Nanobody design against FAD assembly factor SdhE

The target is FAD assembly factor SdhE from Alcanivoracaceae: MSLADLKRRYRWQCRRGASEVEVVLYGYLDHHFEQDSEANRALFPKLLECADVDMLEWFTARSEPQDLELRAYVRHILGLVSTPS

The starting nanobody, numbered sequentially rather than by an antibody scheme, is: QVQLVESGGGSVQAGGSLRLSCVASGDISSSNIMGWFRQAPGKEREGVAALMRLFGDTYYADSVKGRFTVSLDNAKNTVYLQMNSLKPEDTALYYCAAGSGIIEPFLEGGDADYWGQGTQVTVSA

Predicted starting complex, target first:
């Protein structure tokens, strides 16, 4: 599956019940995913499996993932989507 | 490396206002939270106010709530602290800080990745 096909598939999965979650997921996917490392790209489907209520708390800085690898990934994503350019 | 430079400190009489500025330079992409801390002589450093850079969520210490406002000019990587209705007990060295994680523990615990040098605020009766 090409990276473009994979990105399109993931984009359908970014439609969630909370606008803050969608802003972060779409922002990362559309602007940063392709340039990110293969290791980080491999974590995206794991993130998409998480509950919307959990991601909402993570993306609004109210909690963090307990899994350390996912925690680092969420911090990485938030840094990328928070930086203007 | 990130550098944080505070400015805007000074002396005012009680009831007055001051606006502190903190300019962040360098790569702050690892920090989603920015905030202000203060330390009065003989006291421990305490959190004052913080905000999340992306959505603008804020968190304030009870002692300053309603009087202080934290804000961000994201294009300039500059965080502000507008301090109104100042009291003598607000006298302290005010530090800018940047960090990641959770906004409330960041402010309450002082778990910041980067710190400024501080700017003095003195409020006379």

All structures and binding effects here come from computation, not from measurement.

The first mutant combines Ile28Thr and Ser31Ile in the binder's CDR1, where neither original residue keeps a steady contact with the target. If you make both replacements, predicted binding goes up. Thr28 now brushes target Gly79 and Thr83, and Ile31 grazes Gly79. These light contacts may help settle the loop against the target, but neither replacement can be credited separately. Both are carried forward in the running best.

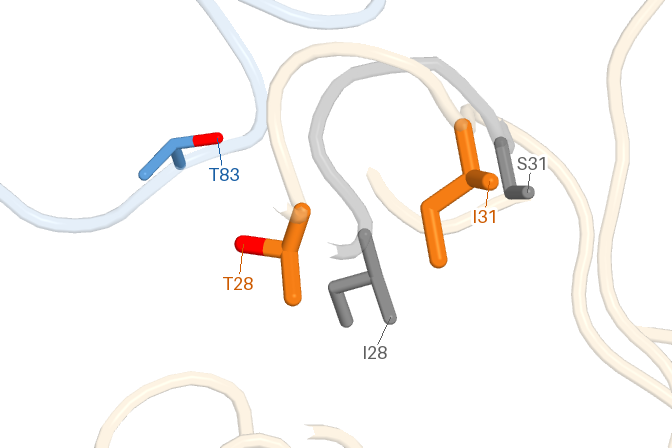
Ile28Thr and Ser31Ile near target Thr83, with old side chains in gray, new ones in orange and target residues in blue. The close-ups each come from a single predicted structure, whose polar contacts are dashed; a bond that most other predictions lack is treated as absent in the text.

Ser29Gln lengthens a CDR1 side chain that rests against target Leu80. In this variant, the binder's predicted hold on the target is much weaker. No reliable bound arrangement emerges, so there are no new contacts to read. One possibility is that the space beside Leu80 is too tight for glutamine. Ser29 stays.

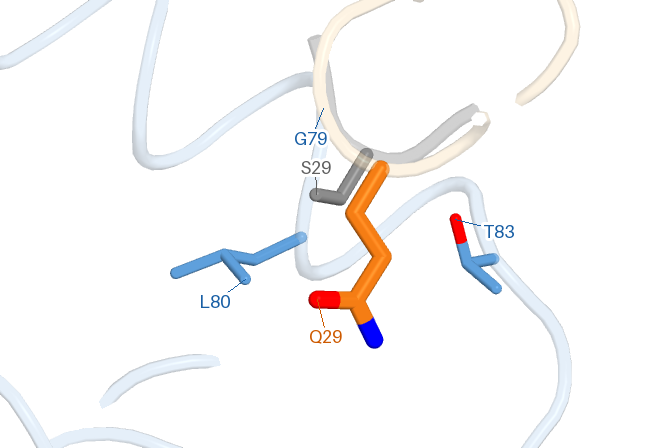
Ser29Gln with target Gly79, Leu80 and Thr83.

The next mutant pairs Ser29Val with Ile103Lys in CDR3. Binder Ser29 lies against target Leu80, while Ile103 forms a backbone-to-backbone hydrogen bond with target Ala61. For this pair, computed binding is far lower, and the binder's placement becomes uncertain. A branched valine could crowd Leu80, or a charged lysine could unsettle CDR3 beside Ala61. The two effects cannot be separated, and neither replacement is kept.

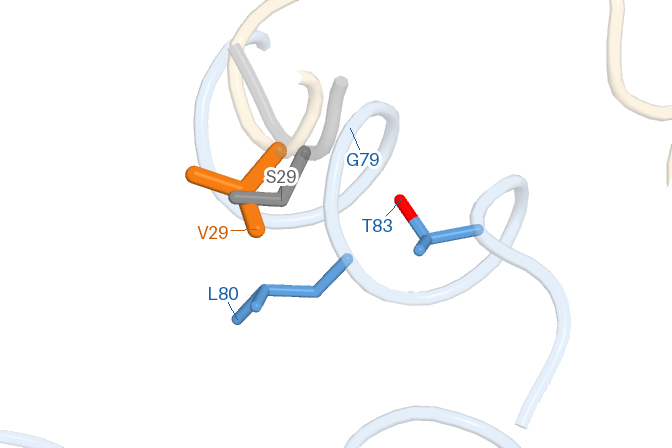
Ser29Val with target Gly79, Leu80 and Thr83.

Ser29Arg and Gly101Arg put long, positively charged side chains into CDR1 and CDR3. The serine contacts target Leu80, and the glycine just reaches target Ala61, Glu64 and Arg75. This variant is predicted to bind much less tightly than the running best and is dropped. It has no dependable modelled complex. Added bulk at either site, or repulsion between binder Arg101 and target Arg75, could be responsible.

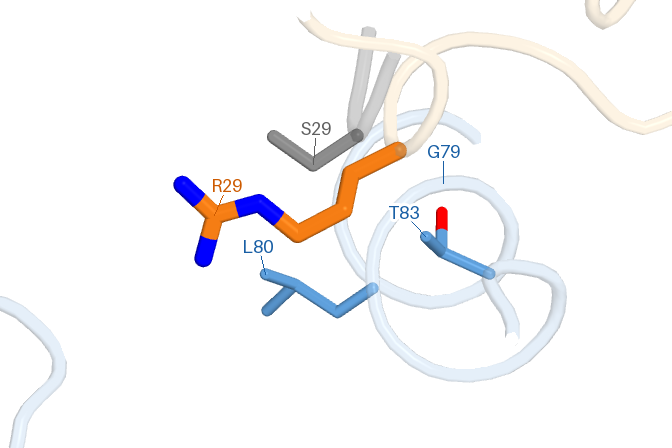
Ser29Arg with target Gly79, Leu80 and Thr83.

Ser29Ala removes only the hydroxyl from the binder serine beside target Leu80. If you make this replacement, predicted binding goes down. Ala29 makes only glancing contact with target Gly79, Leu80 and Thr83. Since a smaller residue loses ground as well as larger ones, crowding cannot be the whole explanation. Serine probably offers a useful combination of small size and polarity, and it is retained.

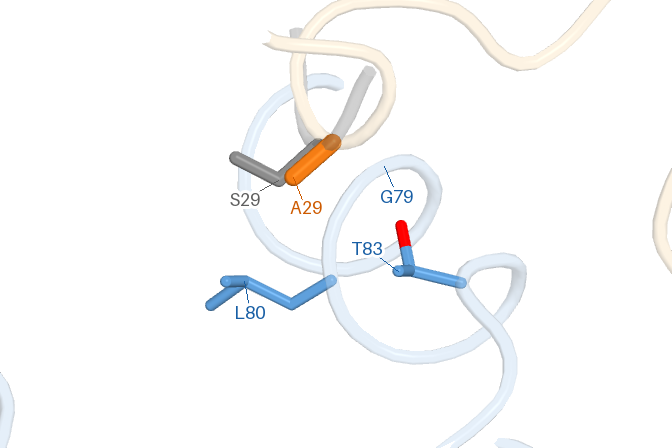
Ser29Ala with target Gly79, Leu80 and Thr83.

Ile33Val trims a CDR1 residue that only grazes target Ala61. In this variant, the binder's modelled hold is essentially unchanged. Val33 has no steady target contact. Elsewhere, binder Asn32 gains hydrogen bonds to the backbone of target Arg75 and Gly79, and binder Ile102 shifts from target Arg62 to Ala61. Binder Met52 loses target Thr60, and binder Ser100 loses Arg75. These gains and losses may roughly cancel, and the running best keeps Ile33.

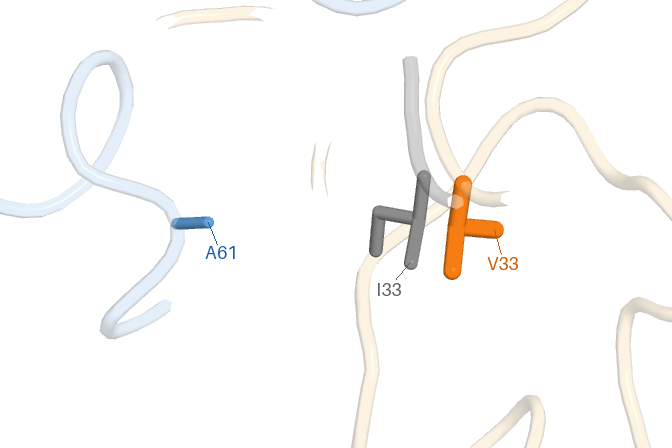
Ile33Val with target Ala61.

Met52Trp and Ser100Trp bring large aromatic rings into CDR2 and CDR3. Binder Met52 nestles among target Phe59, Thr60, Ala61 and Leu78, while Ser100 sits against target Arg75. For the double replacement, predicted binding is far lower, with no trustworthy placement of the binder. A rigid indole may not fit where flexible methionine does, but the tryptophan at position 100 could equally be the cause. Both are discarded.

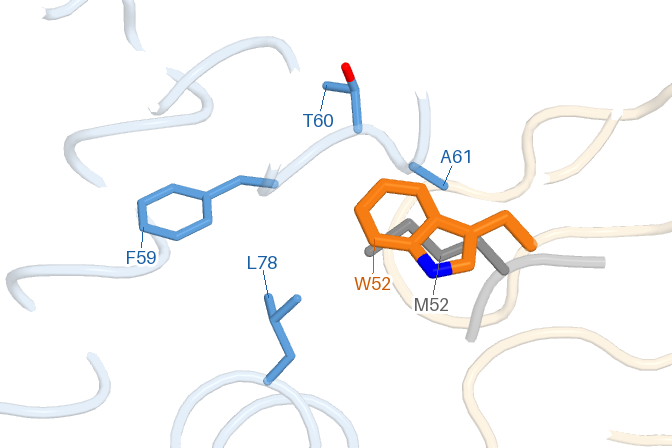
Met52Trp with target Phe59, Thr60, Ala61 and Leu78.

Thr28Gln and Asn32Asp both alter CDR1, where Thr28 lightly touches target Gly79 and Thr83, and Asn32 leans on target Leu78. This variant is expected to bind far less tightly than the running best, and no convincing complex is found. A negative charge beside the hydrophobic Leu78 could be costly, although the longer side chain at position 28 may also matter. Neither replacement goes forward.

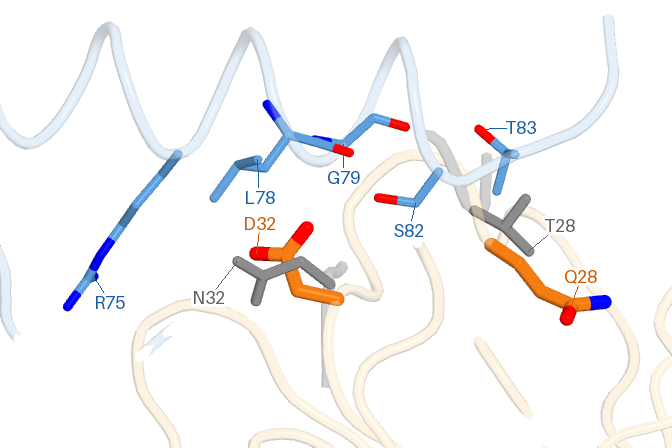
Asn32Asp and Thr28Gln with target Arg75, Leu78, Gly79, Ser82 and Thr83.

Ser100Thr adds a methyl group to the CDR3 serine that lies against target Arg75. If you make this replacement, computed binding drops sharply, and the binder no longer has a well-defined position on the target. The contacts do not explain so large an effect. Branching next to the backbone may disturb the shape of the loop. The running best keeps serine.

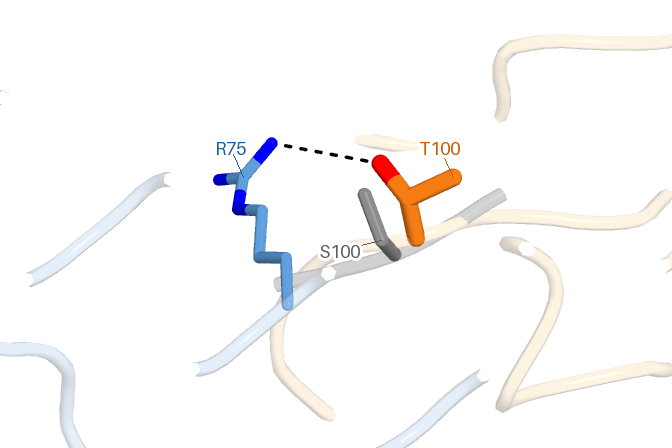
Ser100Thr with target Arg75.

Pro105Glu exchanges a rigid CDR3 proline, which has no steady target contact, for a flexible acidic residue. In this variant, the binder's predicted hold is stronger. Glu105 has no steady contact either, so the effect is probably indirect. Binder Asp111 loses both an unfavorable approach to the like-charged target Glu64 and a salt bridge with target Arg75. The loop may relax into a better shape, though the contacts leave this open. Glu105 joins the running best.

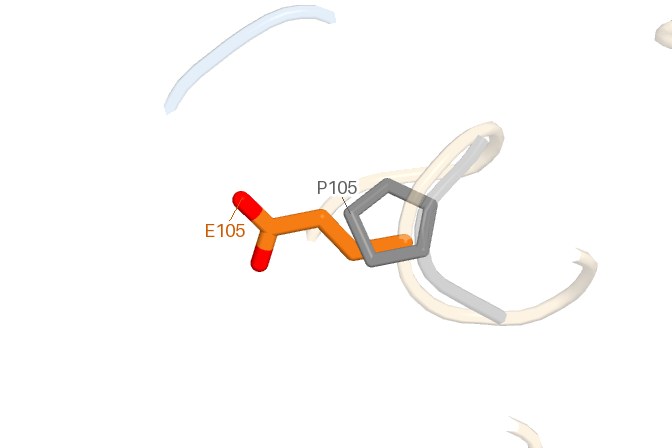
Pro105Glu, with no target residue close enough to be drawn.

Phe55Leu removes a CDR2 aromatic ring that fits against target Glu20, Val23, Val24, Phe59 and Thr60. For Phe55Leu, predicted binding is lower. Leucine still reaches Glu20, Phe59 and Thr60 but loses the valines. Binder Met52 also loses Thr60, while binder Arg53 gains a hydrogen bond to the backbone of target Ser82. The larger, flat ring probably fills this mostly hydrophobic patch more completely, and Phe55 is kept.

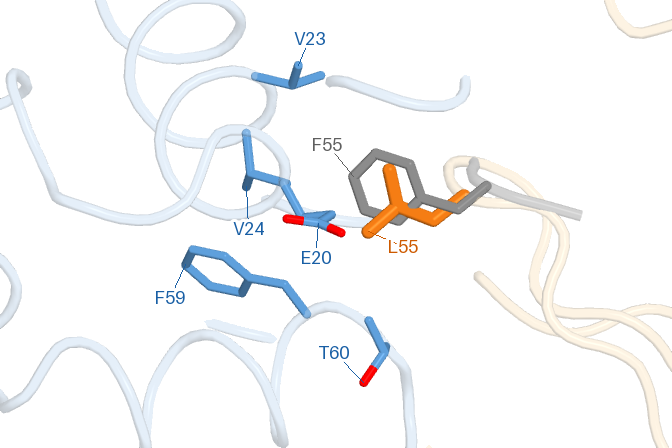
Phe55Leu with target Glu20, Val23, Val24, Phe59 and Thr60.

Ile103Thr puts a smaller, polar residue in CDR3, where the isoleucine both rests on target Ala61 and hydrogen-bonds with it, backbone to backbone. This variant is predicted to bind less tightly than the running best. Thr103 contacts target Ser63 instead, and the backbone bond is gone. Binder Met52, Arg53 and Ile102 lose contact with target Thr60, Ser82 and Arg62, respectively. In return, binder Asn32 bonds to the backbone of target Arg75 and Gly79, and binder Leu54 meets Ser82. Isoleucine's hydrophobic side chain likely holds the backbone in position to pair with Ala61, and it stays.

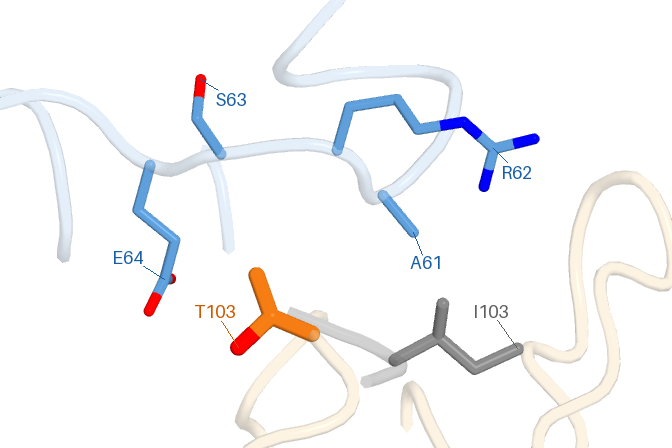
Ile103Thr with target Ala61, Arg62, Ser63 and Glu64.

Asn32Tyr places an aromatic ring in CDR1, where the asparagine lies against target Leu78. If you make this replacement, predicted binding goes up markedly. Tyr32 spans target Arg75 and Leu78, and binder Arg53 gains a hydrogen bond to the backbone of target Ser82. A tyrosine ring can cover both a leucine and the long side chain of an arginine, which plausibly accounts for the gain. This mutant becomes the running best.

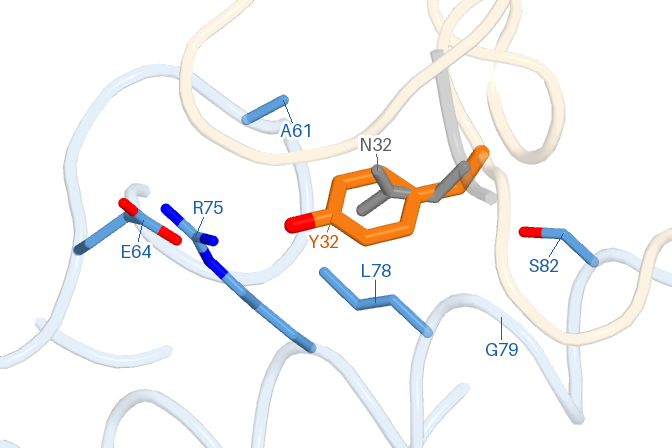
Asn32Tyr with target Ala61, Glu64, Arg75, Leu78, Gly79 and Ser82.

Ser100Met lengthens the CDR3 serine, which in the current running best only skims target Arg75. In this variant, the binder's computed hold is about the same. Met100 makes fuller contact with Arg75, to no evident benefit. Unbranched methionine being tolerated where threonine is not suggests that shape matters more than length, although threonine was tried before Glu105 and Tyr32 were present. Ser100 remains.

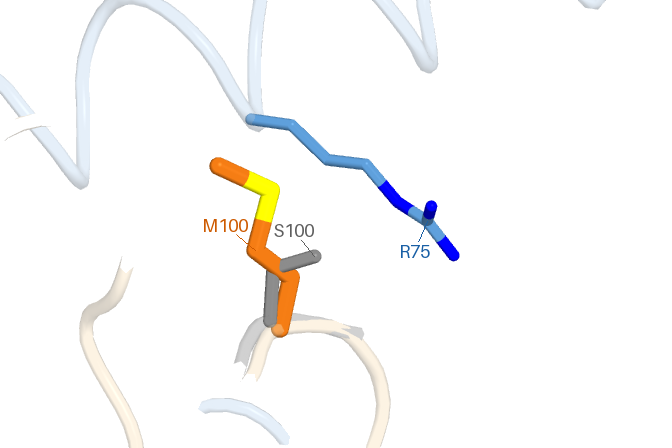
Ser100Met with target Arg75.

Gly101Thr adds a side chain to the CDR3 glycine that lightly touches target Ala61, Glu64 and Arg75. For Gly101Thr, predicted binding is lower. Thr101 only grazes Ala61 and Arg75. The backbone of binder Ser100 gains a hydrogen bond to Arg75 and binder Ile102 meets Ala61, but binder Arg53 loses its bond to the backbone of target Ser82. A side chain here may reshape the loop and shift the binder. Glycine is retained.

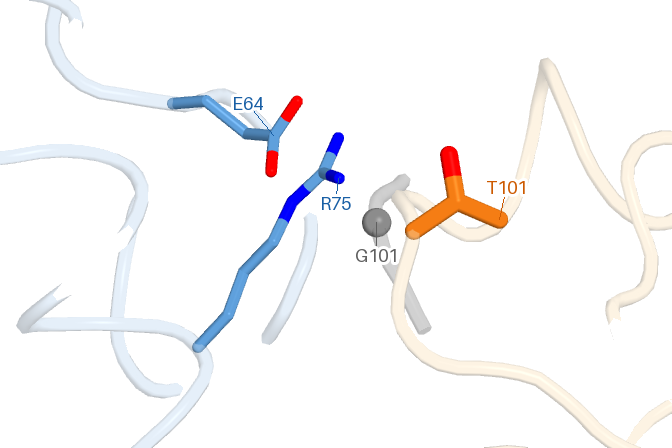
Gly101Thr with target Glu64 and Arg75.

Tyr32Trp enlarges the CDR1 ring that covers target Arg75 and Leu78. This variant is expected to bind less tightly than the running best. Trp32 keeps those contacts and adds target Gly79, and binder Ser100 gains a hydrogen bond to Arg75. Binder Arg53, however, no longer lies snugly against target Ser82. Tyrosine may be about the right size, with asparagine covering too little and tryptophan nudging the binder out of position. Tyr32 stays.

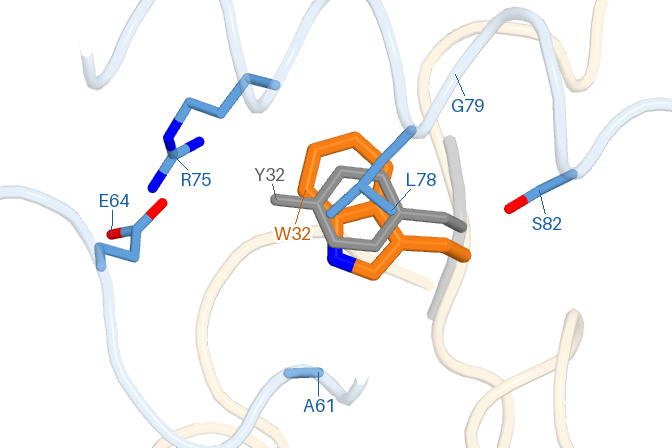
Tyr32Trp with target Ala61, Glu64, Arg75, Leu78, Gly79 and Ser82.

Gly101Asn introduces a polar amide at the CDR3 glycine beside target Ala61, Glu64 and Arg75. If you make this replacement, modelled binding goes down. Asn101 touches the same residues just as lightly. As with threonine, binder Ser100 and Ile102 gain contacts with Arg75 and Ala61, while binder Arg53 loses its hydrogen bond to target Ser82. Binder Glu105 also comes close to the like-charged target Glu64. The shared pattern suggests that the loop needs glycine's compactness or backbone freedom, and the replacement is dropped.

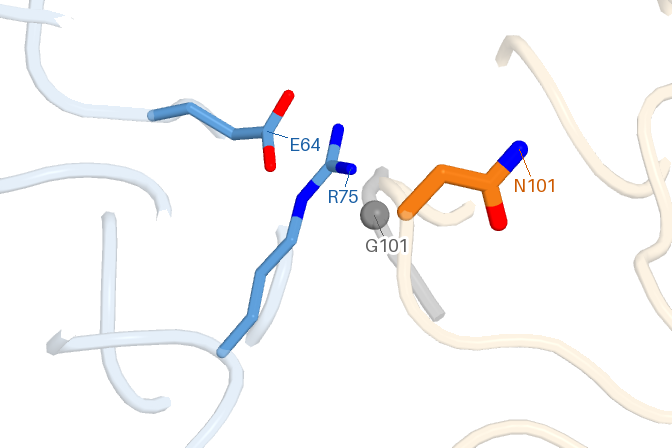
Gly101Asn with target Glu64 and Arg75.

The best design overall carries Ile28Thr, Ser31Ile, Asn32Tyr and Pro105Glu. It is predicted to bind far better than the starting nanobody, with a confidently modelled interface.

Its sequence is: QVQLVESGGGSVQAGGSLRLSCVASGDTSSIYIMGWFRQAPGKEREGVAALMRLFGDTYYADSVKGRFTVSLDNAKNTVYLQMNSLKPEDTALYYCAAGSGIIEEFLEGGDADYWGQGTQVTVSA

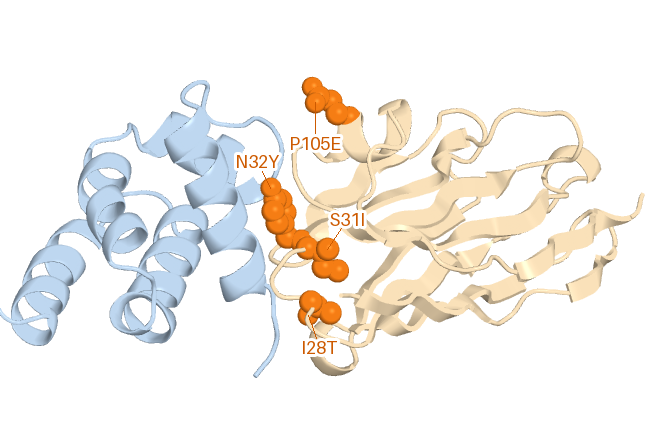
The whole final complex, with the target in pale blue, the binder in pale orange and the side chains that differ from the start as orange spheres.

Against this target, the predictions favor aromatic rings of the right size at two binder positions. Phe55 covers the patch formed by target Glu20, Val23, Val24, Phe59 and Thr60, where leucine falls short. Tyr32 lies across target Arg75 and Leu78 and does better than either asparagine or tryptophan. In CDR3, they favor hydrophobic Ile103, which rests on target Ala61 and pairs with its backbone.

Other contacts complete the modelled interface. Binder Met52 meets target Thr60, binder Leu54 meets target Val81, and binder Ile102 runs along target Arg62, Ser63 and Glu64. Binder Arg53 and framework Asn74 hydrogen-bond to the backbone of target Ser82, and the backbone of binder Thr28 bonds to target Thr83. None of these binder positions was varied alone, so their side-chain preferences are less certain.

The predictions also favor keeping serine at binder position 29 and glycine at 101, taking Thr28 and Ile31 together, and using glutamate rather than proline at 105. Positions 33 and 100 tolerate valine and methionine, respectively, without gain. They argue against threonine at 100 or 103 and, less specifically, against the paired replacements that put tryptophan at 52 and 100 or charged residues at 29, 32, 101 or 103. Extra contact alone does not ensure better predicted binding, particularly when it comes at the cost of the fit around target Ala61 or Ser82.